Side-chain replacements in a minibinder against single-stranded DNA-binding protein

Target, single-stranded DNA-binding protein: MANVKDLLNKYSNGGVKFDYDNEKERDYIKLGELDMSKTYPIEALFINTKGKFGDQGVIISGDYIVNLPNHLTEMIEDMRKDEEMVDAINQRLFDFEIYEFESKKYNRKSHSINLVPSEKTKQEVEPESEKSR

Starting minibinder: SRVERVLKFVLQLADRKYPEPPSEEEFREILRRELRGLTRDELIEVGREFYEEEGDIIKKEVFEEVIEEVSQ

The two are predicted to dock like this:
Amino acid sequence: MANVKDLLNKYSNGGVKFDYDNEKERDYIKLGELDMSKTYPIEALFINTKGKFGDQGVIISGDYIVNLPNHLTEMIEDMRKDEEMVDAINQRLFDFEIYEFESKKYNRKSHSINLVPSEKTKQEVEPESEKSR
Amino acid sequence: SRVERVLKFVLQLADRKYPEPPSEEEFREILRRELRGLTRDELIEVGREFYEEEGDIIKKEVFEEVIEEVSQ
């Protein structure tokens, strides 16, 4: 079981602005191992730049360190550069949900995410929040 | 293609659960065998495509180490 502090020491590229518990022990998990019927909190976003064949996005989410497939890296990079998005994440305004799609090239299921309003946001702002398309 | 065949095999190995998940040593040994003989361009493509699909940092690190090893 790894913790985020060890990841920051090994993979950090500096400039982290997220407000989360970096001493908490968390389990590594792949996107496809999460429950597609649930949403998960977004607490922090990292880019692991140590990989020889490309950078990897990482989501800190409750008890998990969620390691993303690299096709999602650009999305995570963009979110980290957006100060309004970082502030919204620090306010816990967004969760994510998982969806899958067929990778015909490798005959396997691949996974991606949608951003969704958190329960905190739903209670205060909108009656309809789960539309994904 | 040779790259596509290798990728299908190693991704299936990385996903294996039965009879048990591969140990790090088993994964490493099989990678050595499957990546042997690929050209430099093929190894780069295999590494990039594996990273696109695989999220496990430990498996990615083993993959990098083996690619570097067989490239010598």
């Amino acid at each position: 079981m790894a913790n985020v502090k060890d990841l920051l020491n090994k993979y950090s590229n500096g400039g982290v602005k997220f407000d989360y518990d970096n001493e908490k022990e968390r389990d590594y998990i792949k996107l496809g191992e999460l429950d597609m019927s649930k949403t998960y909190p977004i607490e922090a976003l990292f880019i692991n730049t140590k990989g020889k064949f490309g950078d990897q996005g990482v989501i800190i989410s409750g008890d998990y360190i969620v390691n993303l497939p690299n096709h999602l890296t650009e999305m995570i990079e963009d979110m980290r550069k957006d100060e309004e998005m970082v502030d919204a994440i620090n306010q816990r305004l967004f969760d994510f949900e998982i969806y899958e799609f067929e990778s015909k090239k490798y005959n396997r299921k691949s996974h991606s995410i949608n951003l969704v309003p958190s329960e905190k946001t739903k209670q205060e702002v909108e009656p309809e929040s789960e539309k994904s398309r | 293609s040779r790259v596509e065949r290798v990728l299908k095999f190693v991704l299936q190995l990385a996903d294996r659960k039965y009879p048990e998940p591969p140990s790090e040593e088993e994964f490493r040994e099989i990678l050595r065998r499957e990546l042997r003989g690929l050209t430099r361009d093929e190894l780069i493509e295999v590494g990039r495509e594996f990273y696109e699909e695989e999220g496990d940092i430990i498996k990615k690190e083993v993959f990098e180490e083996v690619i570097e090893e067989v490239s010598q």

All structures and binding changes described here are computed predictions, and none has been checked by experiment.

1. The first design carries Y51M. In binder helix 3, Y51 rests against target G51, F53, G54 and N70, and its backbone hydrogen-bonds to that of N70. The design is predicted to bind more weakly than the starting sequence, which remains the current lead. It yields no reliable pose, but losing the ring's broad packing may be more than this starting interface can absorb.

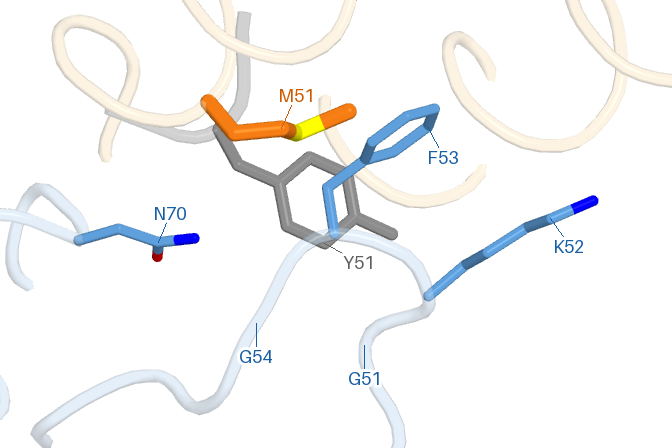
Y51M beside target G51, F53, G54 and N70, with the old side chain gray, the new one orange and target residues blue. Throughout, dashed lines are the polar contacts of just the one model drawn; the text goes by what most predictions agree on, which may be fewer bonds.

2. Y51N replaces the same tyrosine, which lies along the target's G51–G54 loop, with a small amide. This design is inferior by the score and is dropped. Its placement is uncertain, though asparagine is plausibly too short and polar to cover target F53.

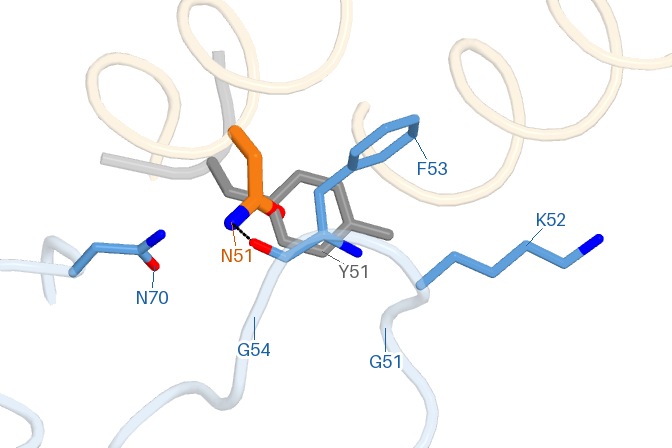
Y51N with the target's G51–G54 loop and N70.

3. E53N alters a helix 3 glutamate that touches target Y106, forms a salt bridge with R108 and hydrogen-bonds to S110. Weaker binding is predicted, so E53 stays. The new contacts cannot be assigned with confidence; a shorter polar side chain may reach this patch poorly.

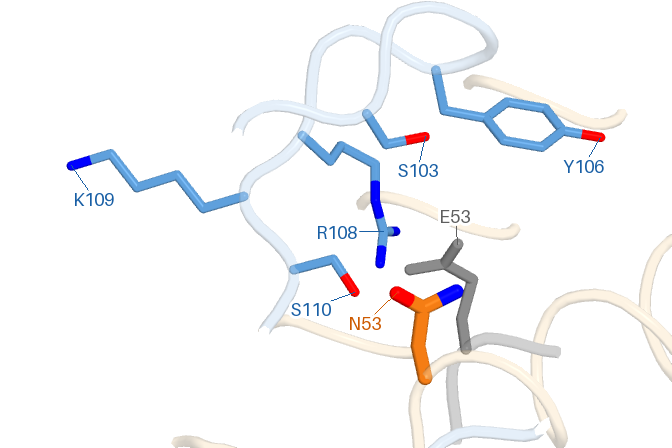
E53N near target Y106, R108 and S110.

4. E49G removes a helix 3 side chain that pairs with the charge of target K105 and hydrogen-bonds to Y106. Predicted binding is essentially unchanged, and the current lead keeps E49. Glycine only grazes Y106. Binder K8 loses Y106, while binder E52 shifts its packing from target N70 to Y106. The glutamate's bonds may be worth little because water competes for them.

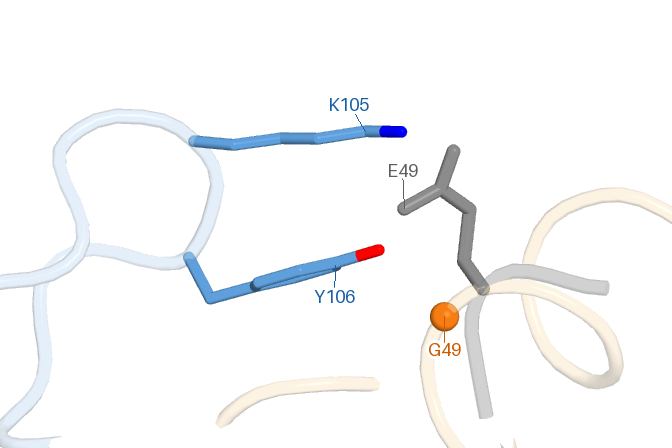
E49G beside target K105 and Y106.

5. In binder helix 4, K60R replaces a lysine that hydrogen-bonds to target N70. The design is predicted to bind more tightly and becomes the current lead. Arginine keeps that bond, adds one to the backbone of target L68 and lies against Q56, although binder E52 loses its backbone bond to N70. The broad guanidinium group probably helps by reaching several polar partners at once.

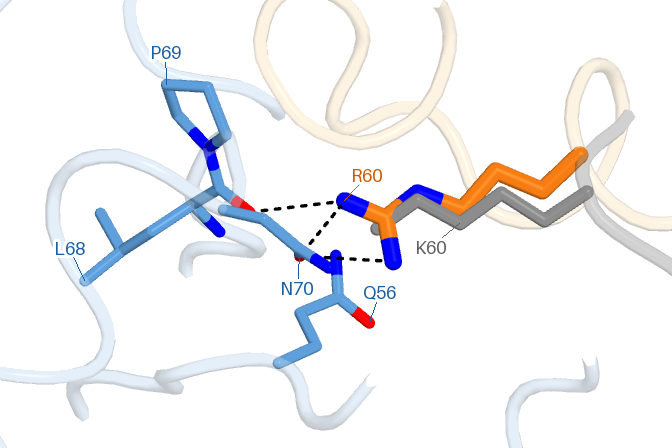
K60R among target Q56, L68 and N70.

6. E64I changes a helix 4 glutamate that leans on target K52 and F53 and hydrogen-bonds to the K52 backbone. By the score it is far inferior, and it is discarded. No dependable pose emerges. Isoleucine's side chain cannot hydrogen-bond, which may cost the binder an anchor on this loop.

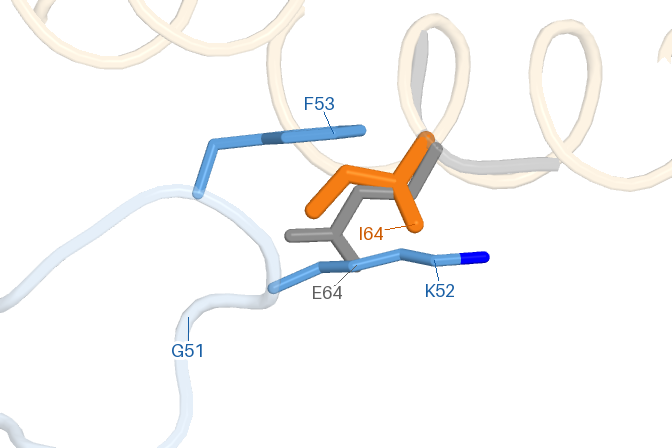
E64I laid onto the earlier design's pose, beside target G51, K52 and F53.

7. R60F puts an aromatic ring in place of the arginine that contacts target Q56, L68 and N70. This design is predicted to bind much more weakly, so R60 stays. The complex is not modelled reliably, but the ring presumably cannot satisfy the polar groups that arginine engages.

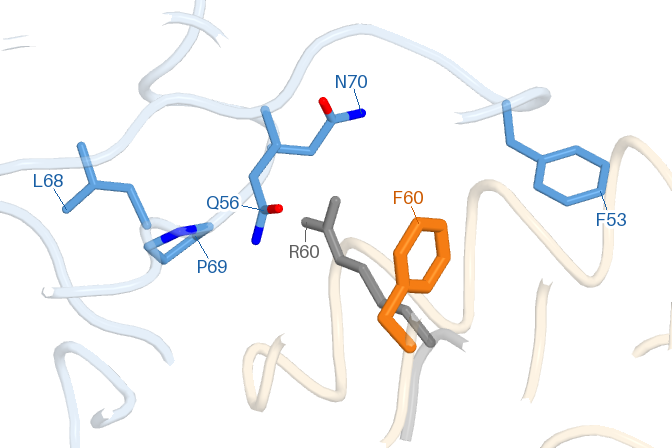
R60F with target F53, Q56, L68 and N70.

8. Y51I returns to the helix 3 tyrosine, which in the current lead has its original contacts plus a hydrogen bond to the target K52 backbone. The result is far inferior by the score and is not kept. With no trustworthy pose, one can only suggest that isoleucine, branched close to the backbone, fits poorly between target F53 and N70.

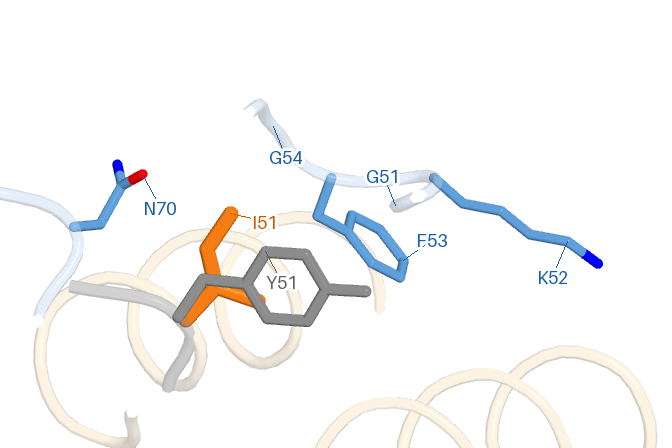
Y51I beside target G51, K52, F53, G54 and N70.

9. R60I exchanges the arginine bonded to target L68 and N70 for a short hydrophobic residue. Much weaker binding is predicted, and arginine is again retained. The new pose is unresolved. As with phenylalanine, the likely problem is the loss of a long, positively charged hydrogen-bond donor.

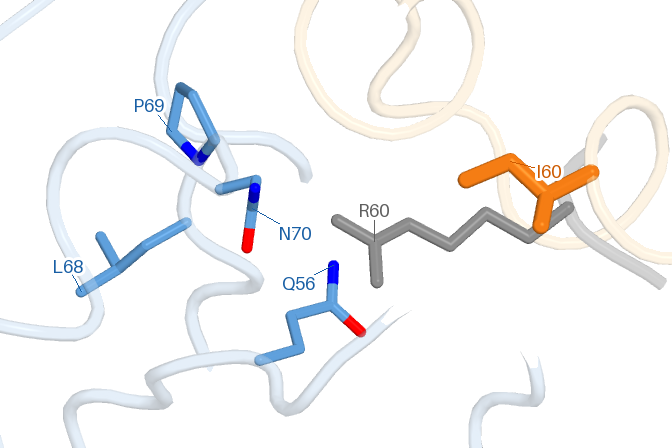
R60I near target Q56, L68, P69 and N70.

10. R48I replaces a helix 3 arginine that lies against target F53. The design is superior by the score, making R48I/K60R the current lead. Isoleucine keeps the F53 contact, and binder E52 gains backbone-to-backbone hydrogen bonds with target N70 and H71. A compact nonpolar side chain probably suits the phenyl ring better and may let the helix settle against the target.

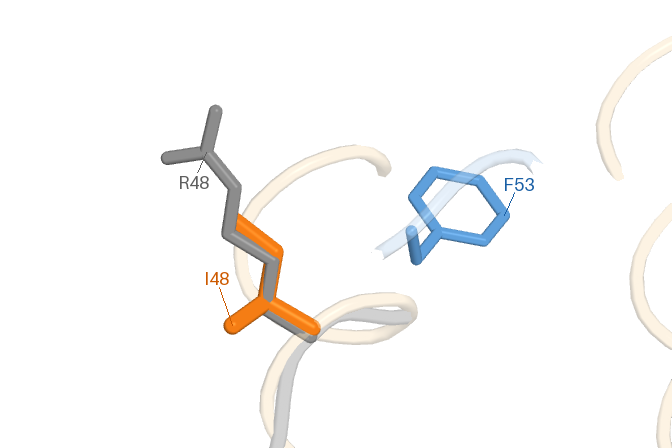
R48I beside target F53.

11. E53L replaces the binder glutamate that engages target Y106, R108 and S110. The score is about level with that of the current lead, which keeps E53. Leucine touches only Y106, and binder E49 loses its salt bridge to target K105. Nonpolar packing on the tyrosine may make up for the missing polar bonds.

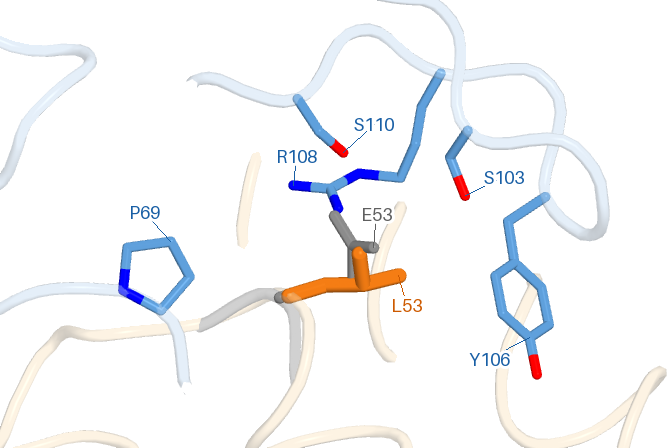
E53L with target Y106, R108 and S110.

12. Y51M is now made alongside I48 and R60, again removing the tyrosine that spans the target's G51–G54 loop and N70. This time the design is predicted to bind more tightly, and R48I/Y51M/K60R becomes the current lead. Methionine retains the F53 packing and the backbone bond to N70, while binder R60 loses its bond to target L68. The contacts alone do not explain the reversal from design 1. Perhaps the two earlier replacements steady the interface enough for a flexible side chain to fit.

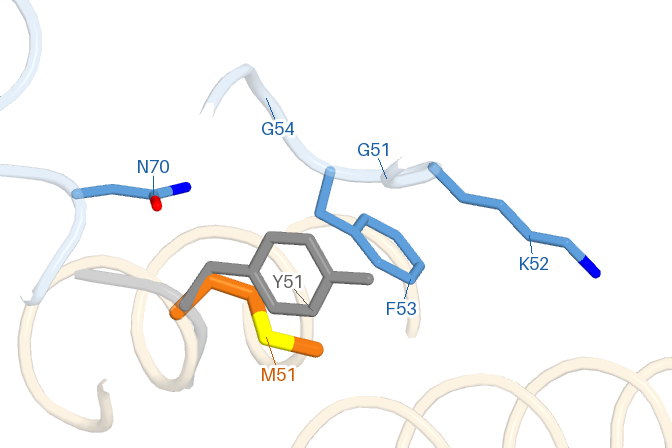
Y51M near target G51, K52, F53, G54 and N70.

13. A14L enlarges an alanine in binder helix 1 that just brushes target K30. It proves far inferior by the score and is set aside. Leucine finds no lasting target contact, although binder E4 now meets target K105 and binder M51 meets target N70. These gains do not account for the decline; the extra bulk may disturb the binder's own fold.

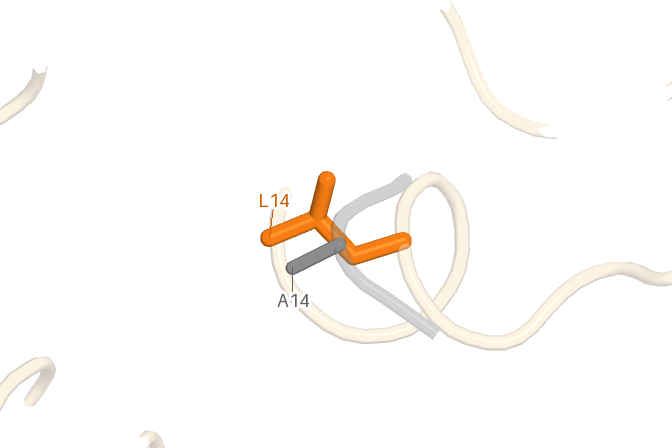
A14L in the binder, with no target residue near enough to draw.

14. V10L, also in helix 1, changes a valine with no consistent target contact. The design is predicted to bind far more weakly, so V10 remains. Leucine likewise stays off the target, yet binder R60 loses target Q56 and N70. New contacts, including binder E53 with target S103 and binder E54 with target R108, apparently do not compensate. Altered packing within the binder may shift its interface helices.

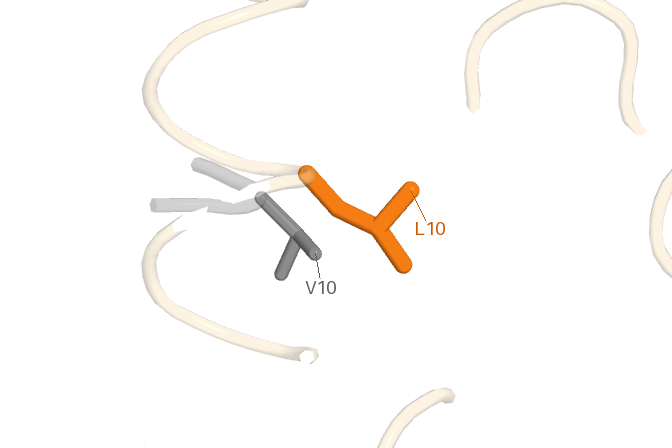
V10L in the binder, with no target residue within drawing range.

15. I58K introduces a charge at a helix 4 position that has no stable contact with the target. Predicted binding holds about steady, and the replacement is not carried forward. Lysine finds no target partner either, which probably explains the tolerance.

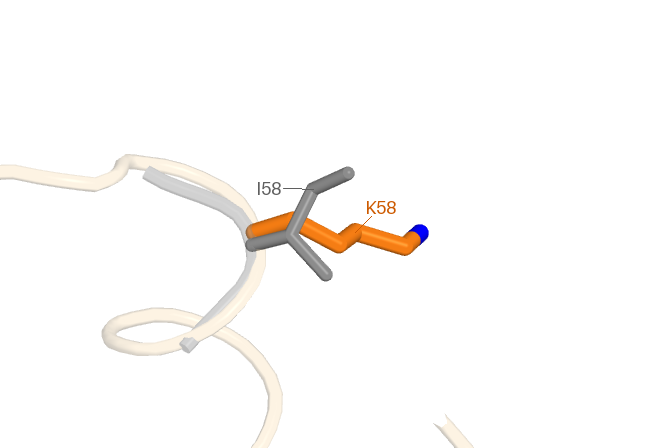
I58K in the binder, with no target residue close enough to show.

16. E52I replaces a helix 3 glutamate that nestles against target N70 and H71 and shares a backbone hydrogen bond with H71. Binding is predicted to be much weaker, and E52 is kept. Isoleucine makes backbone bonds to both residues but loses the packing, suggesting that those bonds cannot stand in for the fit of the longer, polar side chain.

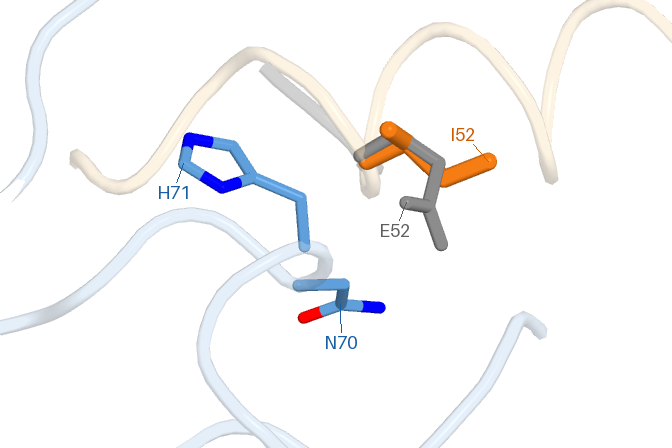
E52I beside target N70 and H71.

17. E53I replaces the glutamate lying against target Y106 and bonded to R108 and S110. The design is far inferior by the score, leaving the current lead in place. Isoleucine touches Y106 and R108 without the polar bonds, and binder I48 loses target F53. Since leucine is tolerated in an earlier lead, branching near the backbone may matter more here than the lost charge.

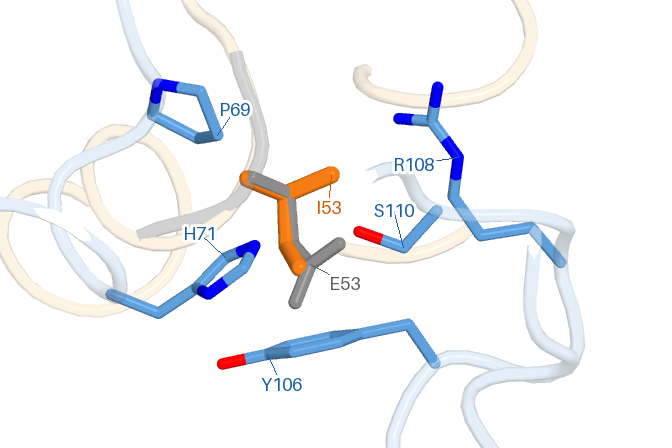
E53I among target P69, H71, Y106, R108 and S110.

The best design overall is R48I/Y51M/K60R, which is predicted to bind far more tightly than the starting minibinder and has a confidently modelled interface.

Final sequence: SRVERVLKFVLQLADRKYPEPPSEEEFREILRRELRGLTRDELIEVGIEFMEEEGDIIKREVFEEVIEEVSQ

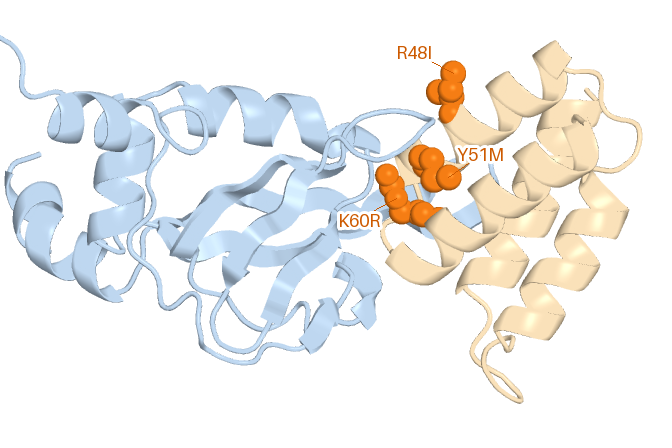
The final complex, with the target pale blue, the binder pale orange and the R48I/Y51M/K60R side chains as orange spheres.

The predictions favor a binder that surrounds target F53 with nonpolar side chains from helices 3 and 4: I48, M51 and the unchanged I67. Methionine is preferred to tyrosine at 51 only in the design already carrying I48 and R60. Around this patch, long polar side chains fare best, with binder R60 at target Q56 and N70, E52 at target N70 and H71, and E64 at the target K52 backbone. At target Y106 and R108, which binder L11 also covers, position 53 accepts glutamate or leucine, while the nearby E49 side chain appears dispensable.

The predictions disfavor isoleucine at binder positions 51, 52, 53, 60 and 64, asparagine at 51 and 53, and phenylalanine at 60. They also argue against enlarging V10 or A14 to leucine, even though those positions have little or no direct contact with the target.